# Substitutions in a minibinder against a BrnT family toxin

The target was a BrnT family toxin from Pseudomonadota.

Target sequence: MDYIKKKEFEWDEDKNSKCKKLRGFQFKDITNAFLDPHRCITPDTRHDYGEERFELLAKHDEILFVVIYTFREEAIRIISARKANEREKKRYKNHAHYG

Starting binder sequence: QKLTSSEKNTLANLYLERISIVVGMAKKASPEILLVMLEYLKEDLANSGLSERLKENFMDMIEAIEKEVKKKQ

This is the structural model for those sequences.
């Protein structure tokens, strides 16, 4: 079910290509994870990026992803994406029990 | 400027939350209730302090969901 069009998101194409090569998926393949009703969102404060960034922990097609993103004037910008580890899967399950 | 950058980001995440709630309810709630919720959400979004492009993006998501809900009527 495709609620999201490509133009609603943006990303650095080099990062997208690396993700495709190394992790087997593209950023366009997981944009529907943003509408997972059980998603977890937390601020990403690991560095001073000069902008606010957020960590999305959310499912698409039964796979749990970790997506770093920010809001820009024109679109939601995907900074990076990877599959979740076991610790993150536990965090997601705990959140879903309360939500 | 009425909203800071941080306040705009909080608002954008809130709209994603509200849209995702409707997605989660789509299999359980009646189409009529969902359509009322979507109409209120569209009106609230239109009056928000988000950029026009981000409003348009969220509006497109809401309209896509609305079309799916109407198929169930």
């Amino acid at each position: 079910m495709d609620y999201i069009k490509k133009k609603e998101f943006e990303w650095d194409e080099d990062k997208n290509s690396k993700c495709k090569k190394l992790r087997g998926f593209q950023f366009k393949d997981i944009t529907n994870a943003f509408l997972d009703p059980h998603r977890c969102i937390t601020p990403d404060t690991r560095h001073d990026y000069g902008e606010e960034r957020f960590e999305l922990l959310a499912k698409h097609d039964e796979i749990l992803f970790v997506v770093i993103y920010t809001f820009r004037e024109e679109a939601i910008r995907i900074i990076s994406a990877r599959k979740a580890n076991e610790r993150e899967k536990k965090r997601y399950k705990n959140h879903a029990h309360y939500g | 400027q009425k909203l800071t950058s941080s306040e705009k980001n909080t608002l954008a995440n809130l709209y994603l939350e509200r849209i995702s709630i409707v997605v989660g309810m789509a299999k359980k709630a009646s189409p009529e209730i969902l359509l009322v919720m979507l109409e209120y959400l569209k009106e609230d979004l239109a009056n928000s302090g988000l950029s026009e492009r981000l409003k348009e993006n969220f509006m497109d998501m809401i309209e896509a969901i609305e079309k799916e809900v109407k198929k169930k009527q």

All structures and outcomes described here came from computation, and none was measured in an experiment.

## Round 1: Asn9→His

The substitution Asn9→His, in the binder's first helix, decreased predicted affinity. Asn9 had hydrogen-bonded to target Glu52 and packed against target Phe54 and Phe71. The variant could not be placed reliably, so its contacts were unknown, but an imidazole ring may have fitted poorly where a compact amide had served.

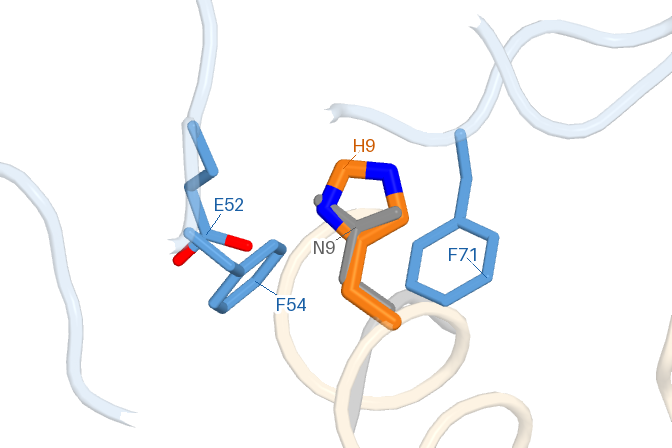
Asn9→His near target Glu52, Phe54 and Phe71, with the old side chain gray, the new one orange and target residues blue. Throughout, dashed lines are the polar contacts of just the one model drawn; the text follows the consensus of the predictions, so the two can differ.

## Round 2: Ile19→Leu and Met61→Tyr

Predicted affinity decreased with Ile19→Leu and Met61→Tyr. Ile19, in helix 1, had rested against target Leu35, and Met61, in helix 3, against target Ile4 and Glu8. No dependable model of the complex emerged. Altered branching or the rigid tyrosine ring could have disturbed the fit.

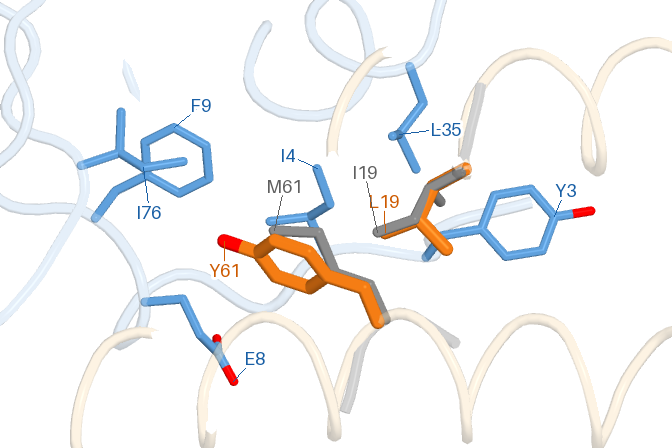
Ile19→Leu and Met61→Tyr with target Tyr3, Ile4, Glu8 and Leu35.

## Round 3: Glu68→Leu

Glu68→Leu, in helix 3, lowered predicted affinity. Both glutamate and leucine packed against Met1 and Tyr3 at the target's N-terminus, so the contacts did not explain the decrease.

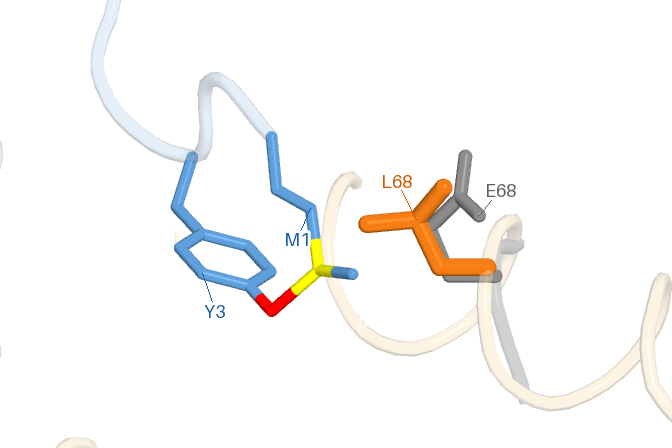
Glu68→Leu beside target Met1 and Tyr3.

## Round 4: Met61→Ser

Met61→Ser left predicted affinity essentially unchanged. Methionine's packing on target Ile4 and Glu8 gave way to hydrogen bonds from serine to target Glu8 and the backbone of target Tyr3. Binder Asp60 also no longer lay close to the like-charged Glu8. These gains may have offset the lost packing, but the current lead, still the starting design, kept Met61.

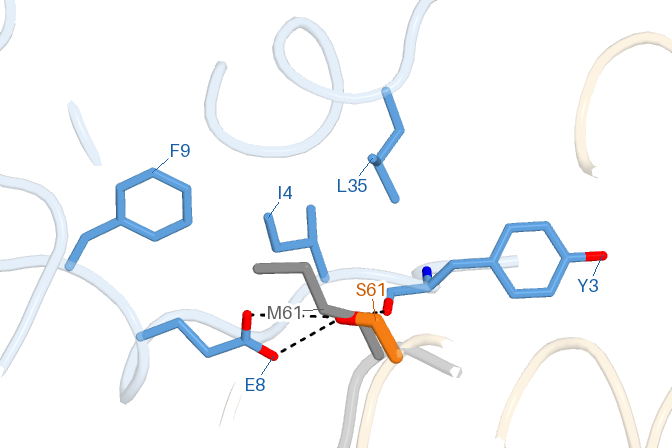
Met61→Ser among target Tyr3, Ile4, Glu8, Phe9 and Leu35.

## Round 5: Ser5→Lys and Asn9→Ser

Combining Ser5→Lys and Asn9→Ser in helix 1 decreased predicted affinity. Position 5 made no consistent contact with the target in either form. Ser9 still touched target Phe54 but lacked asparagine's hydrogen bond to Glu52 and its packing on Phe71. The shorter reach of serine was the likelier cause, although neither substitution was tested alone.

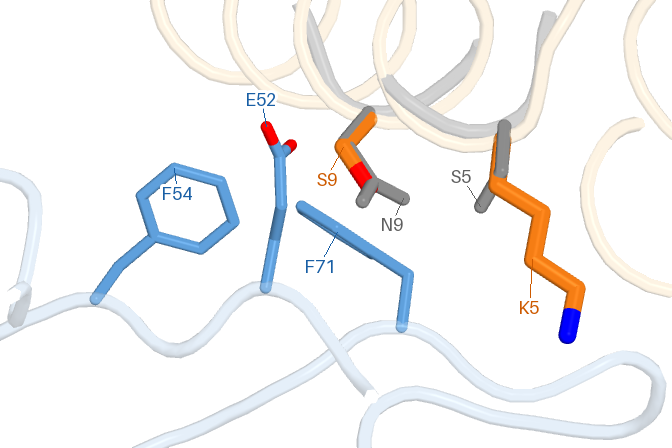
Ser5→Lys and Asn9→Ser with target Glu52, Phe54 and Phe71.

## Round 6: Asn9→Asp

With Asn9→Asp, predicted affinity decreased sharply, and the binder's placement became uncertain. Aspartate has nearly the shape of asparagine, but its side chain carries a negative charge and normally cannot donate a hydrogen bond. It probably turned the pairing with target Glu52 into a repulsion. Together with the histidine and serine variants, this suggested that both size and chemistry mattered here.

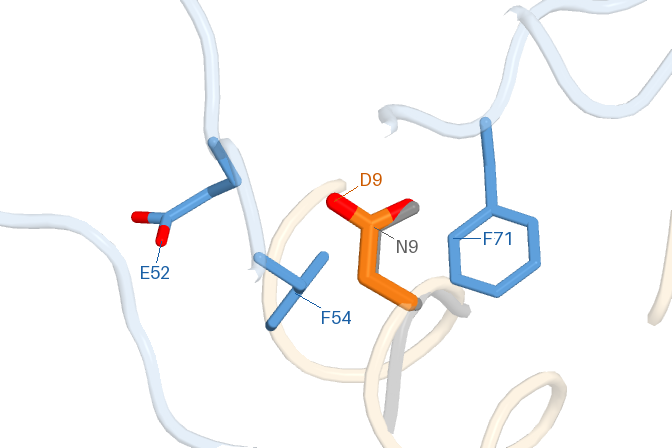
Asn9→Asp near target Glu52, Phe54 and Phe71.

## Round 7: Glu17→Asp

Predicted affinity held roughly steady after Glu17→Asp in helix 1. Glutamate had both packed against target Arg39 and formed a salt bridge with it. The shorter aspartate kept only the salt bridge, which suggested that the extra packing contributed little. The current lead retained Glu17.

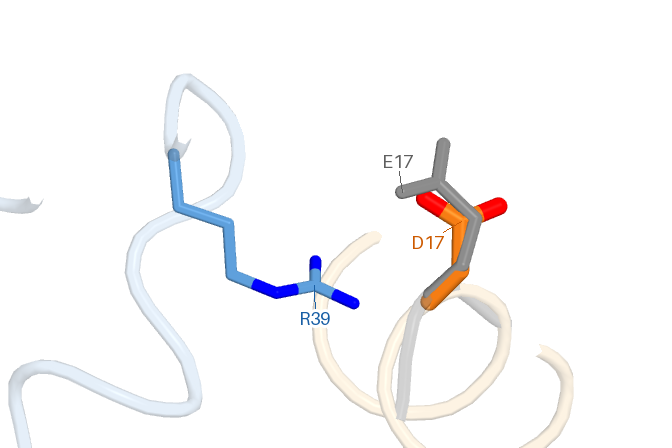
Glu17→Asp beside target Arg39.

## Round 8: Asp60→Ala and Met61→Gln

The neighboring substitutions Asp60→Ala and Met61→Gln produced a large decrease in predicted affinity. Binder Asp60 had sat near the like charge of target Glu8, while Met61 had packed on Glu8 and Ile4. The variant gave no trustworthy arrangement to inspect. Polarity at position 61 was not a sufficient explanation, because serine had been tolerated there.

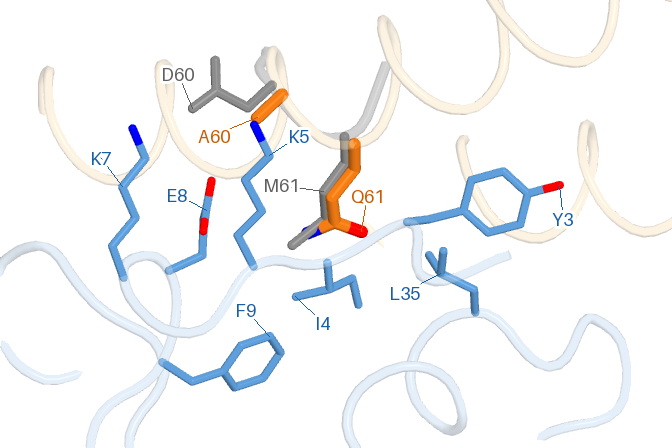
Asp60→Ala and Met61→Gln with target Tyr3, Ile4, Lys7 and Glu8.

## Round 9: Leu16→Ile and Asp60→Glu

Predicted affinity fell when Leu16→Ile was paired with Asp60→Glu. In helix 1, Leu16 had packed on Phe71 and Ile76 in the target's strands, whereas Ile16 packed on Phe71 and Phe34. Target Arg39 lost its salt bridge with binder Glu17 and its hydrogen bond with binder Ser20. Glu60, like aspartate, stayed near target Glu8. Isoleucine branches closer to the backbone and may have shifted the helix, though its effect was not isolated.

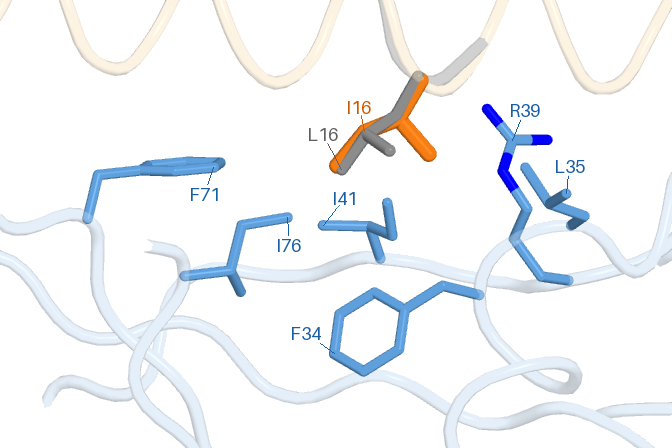
Leu16→Ile among target Phe34, Arg39, Phe71 and Ile76.

## Round 10: Ser20→Lys

Ser20→Lys, in helix 1, greatly decreased predicted affinity. Serine had fitted against target Leu35 and hydrogen-bonded to target Arg39. The lysine variant could not be positioned with confidence. A long, positively charged side chain plausibly crowded this spot and repelled the arginine.

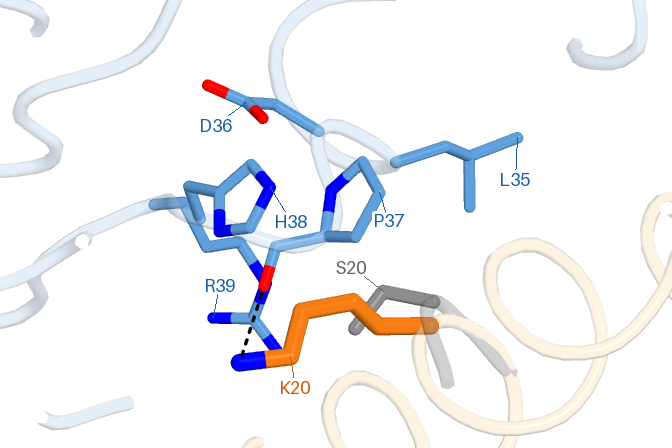
Ser20→Lys near target Leu35, Asp36, Pro37 and Arg39.

## Round 11: Ile19→Leu and Gly24→Pro

Together, Ile19→Leu and Gly24→Pro reduced predicted affinity. Leu19 only grazed target Leu35, on which isoleucine had packed, and position 24 remained in marginal contact with target Pro37. The salt bridge from binder Glu17 to target Arg39 also disappeared. Looser packing could have been responsible, as could distortion of helix 1 by proline, which lacks a backbone amide hydrogen.

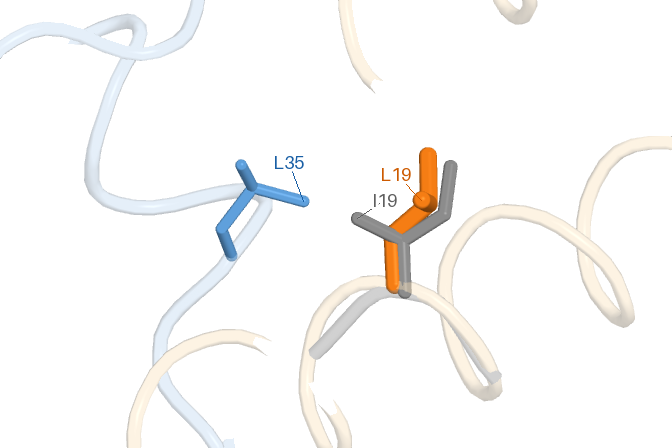
Ile19→Leu beside target Leu35.

## Round 12: Phe58→Leu

A decrease in predicted affinity followed Phe58→Leu in helix 3. Phenylalanine had only brushed target Phe71 and Ile76, and leucine made no lasting target contact. New packing appeared between binder Leu54 and target Phe71, and between binder Met61 and target Phe9. The contacts offered no clear explanation, although the ring may have helped support the binder's own helices.

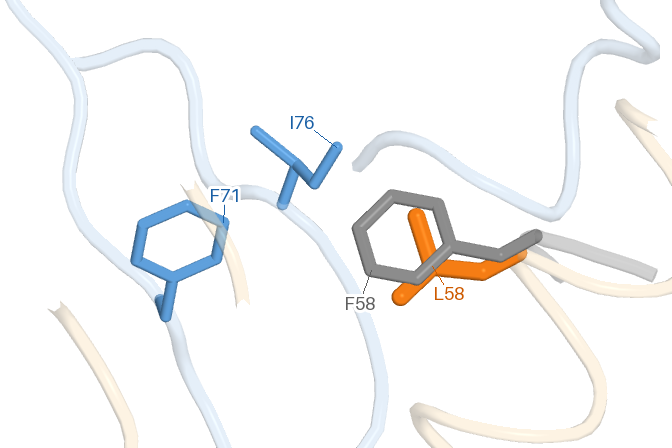
Phe58→Leu near target Phe71 and Ile76.

## Round 13: Asp60→Ala

On its own, Asp60→Ala made no appreciable difference to predicted affinity. Alanine removed the negative charge near target Glu8 and made only faint contact with that residue, so the repulsion had probably been weak. This result pointed to Gln61, alone or combined with Ala60, as the source of the loss in round 8. Asp60 stayed in the current lead.

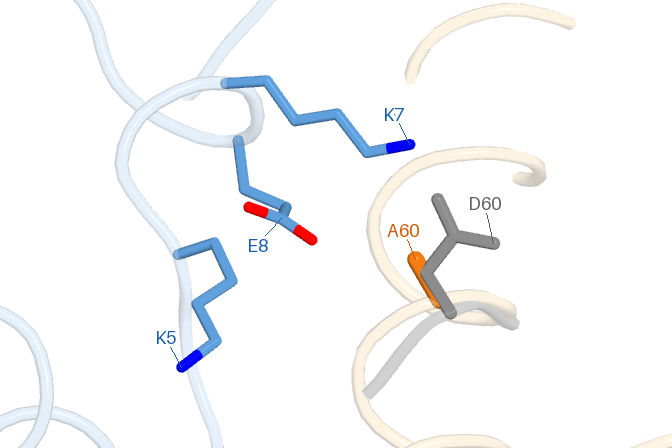
Asp60→Ala with target Lys5, Lys7 and Glu8.

## Round 14: Ala12→Phe and Ile65→Trp

Predicted affinity dropped steeply with Ala12→Phe and Ile65→Trp. Ala12, in helix 1, had packed on target Phe71, and Ile65, in helix 3, on target Tyr3. The modelling did not settle on a reliable complex. Both replacements added aromatic bulk where the surfaces already met, so either or both may have caused crowding.

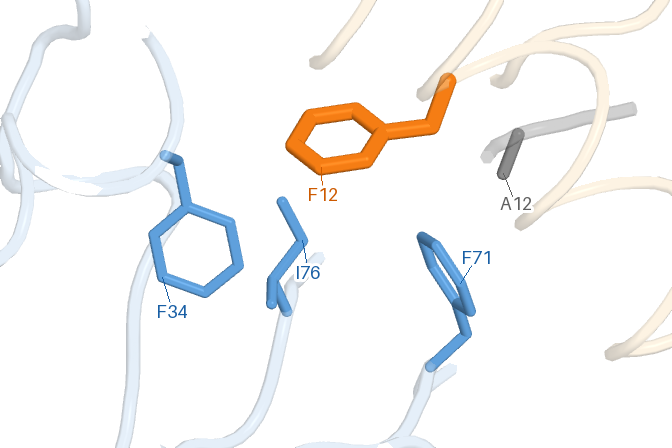
Ala12→Phe near target Phe34, Phe71 and Ile76.

## Round 15: Leu16→Phe

Leu16→Phe decreased predicted affinity. The ring kept leucine's contacts with target Phe71 and Ile76 and also reached Phe34 and Leu35, while binder Leu54 gained packing on Ile76. However, binder Asn57 lost its hydrogen bond to the backbone of target Glu74. Accommodating the ring may have displaced other parts of the binder, so broader contact did not necessarily mean a better fit.

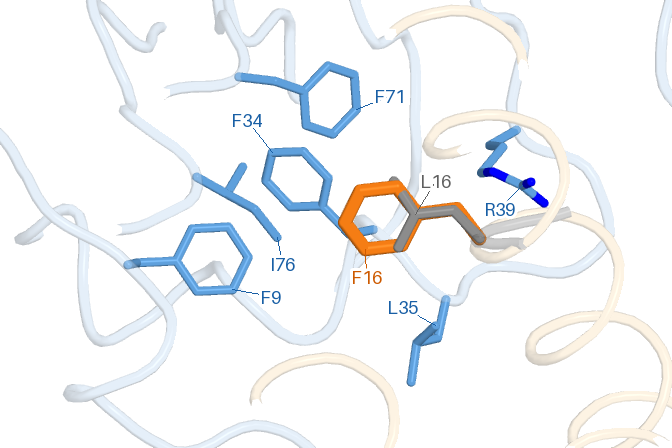
Leu16→Phe among target Phe34, Leu35, Phe71 and Ile76.

## Round 16: Leu16→Arg and Met61→Ile

The pair Leu16→Arg and Met61→Ile caused a large fall in predicted affinity. No convincing binding geometry was obtained. Arginine probably brought a charge into the nonpolar site at target Phe71 and Ile76, not far from target Arg39. Isoleucine might also have fitted poorly against target Ile4 and Glu8, and the two effects could not be separated.

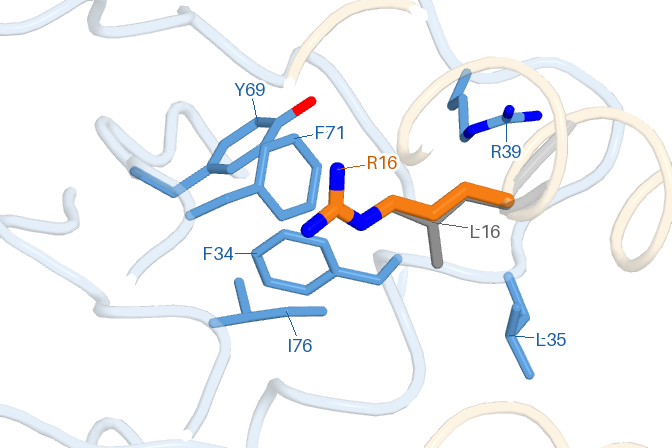
Leu16→Arg, with the variant laid onto the earlier design's pose, near target Phe34, Arg39, Phe71 and Ile76.

## Round 17: Ser20→Ala and Asn57→His

Predicted affinity increased with Ser20→Ala and Asn57→His, and this variant became the current lead. Ala20 kept serine's packing on target Leu35 but gave up the hydrogen bond to Arg39. In helix 3, His57 preserved asparagine's packing on target Glu8 and its hydrogen bond to the Glu74 backbone, and added packing on target Lys7. Alanine's preference for helices, histidine's wider contact or both may have helped.

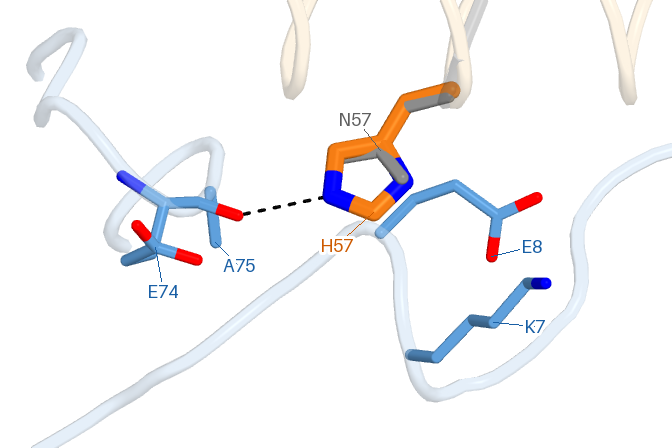
Asn57→His with target Lys7, Glu8, Glu74 and Ala75.

## Round 18: His57→Ile

Applied to the current lead, His57→Ile increased predicted affinity, and the substitution was kept. Isoleucine packed on target Glu8 and Ala75, giving up histidine's contact with Lys7 and its hydrogen bond to the Glu74 backbone. Binder Arg53 lost a salt bridge with Glu74 but gained hydrogen bonds to the backbones of both Lys7 and Glu74.

Binder Met61 exchanged packing on target Glu8 for Leu35, and binder Leu16 no longer packed on target Ile76. The gain probably came from a better nonpolar fit at position 57, with Arg53 satisfying the nearby target backbone.

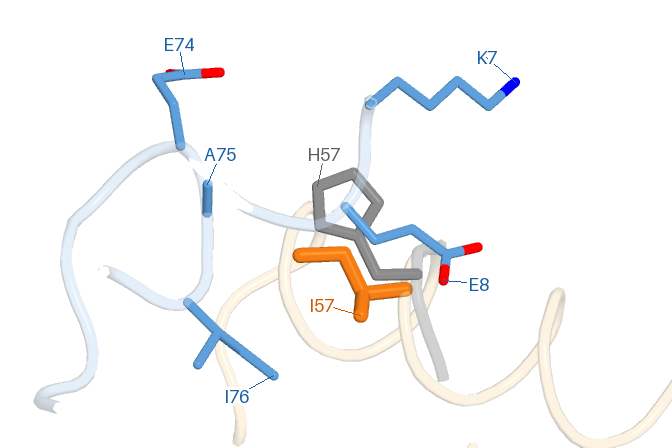
His57→Ile among target Lys7, Glu8, Glu74, Ala75 and Ile76.

## The final design

The best design carried Ser20→Ala and Asn57→Ile. Its predicted affinity was far higher than that of the starting binder, and its interface was modelled with confidence.

Final binder sequence: QKLTSSEKNTLANLYLERIAIVVGMAKKASPEILLVMLEYLKEDLANSGLSERLKEIFMDMIEAIEKEVKKKQ

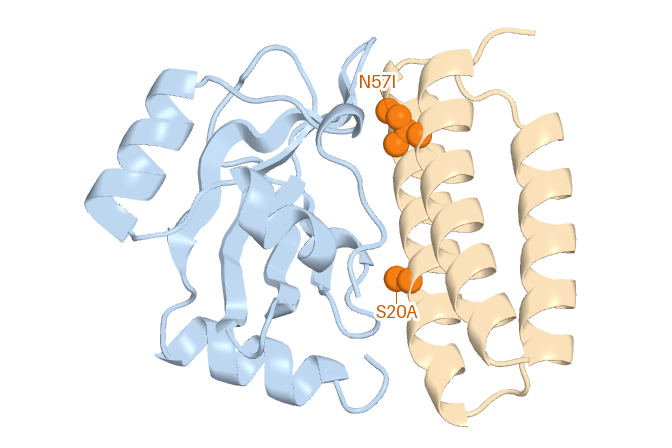
The final complex, with the target pale blue, the binder pale orange and the side chains that differ from the start as orange spheres.

## What the predictions favored for this target

Binder helix 1 covered the target's strands and reached Leu35 and Arg39. The predictions favored asparagine at position 9, a neutral hydrogen-bond donor that met target Glu52 while packing on Phe54 and Phe71. At position 16 they favored leucine over phenylalanine against target Phe71. Small Ala20 suited target Leu35, while Ala12 and Ile19 were replaced only in paired substitutions, all of them unfavorable. Binder Ser6 and Asn13, which hydrogen-bonded to target Glu52 and Tyr69, went untested.

On helix 3, the predictions favored nonpolar isoleucine at position 57 against target Glu8 and Ala75, with binder Arg53 bonding to the target backbone. They also preferred the binder's Phe58 and Glu68 to leucine, for reasons the contacts left unclear. Binder position 17 tolerated either acidic residue, position 60 aspartate or alanine, and position 61 methionine or serine.

The clearest features to avoid were a negative charge at binder position 9, facing target Glu52, and a long, positively charged side chain at position 20, beside target Arg39. Paired substitutions also argued, less directly, against arginine at 16, glutamine at 61, proline at 24 and large aromatic rings at 12 and 65.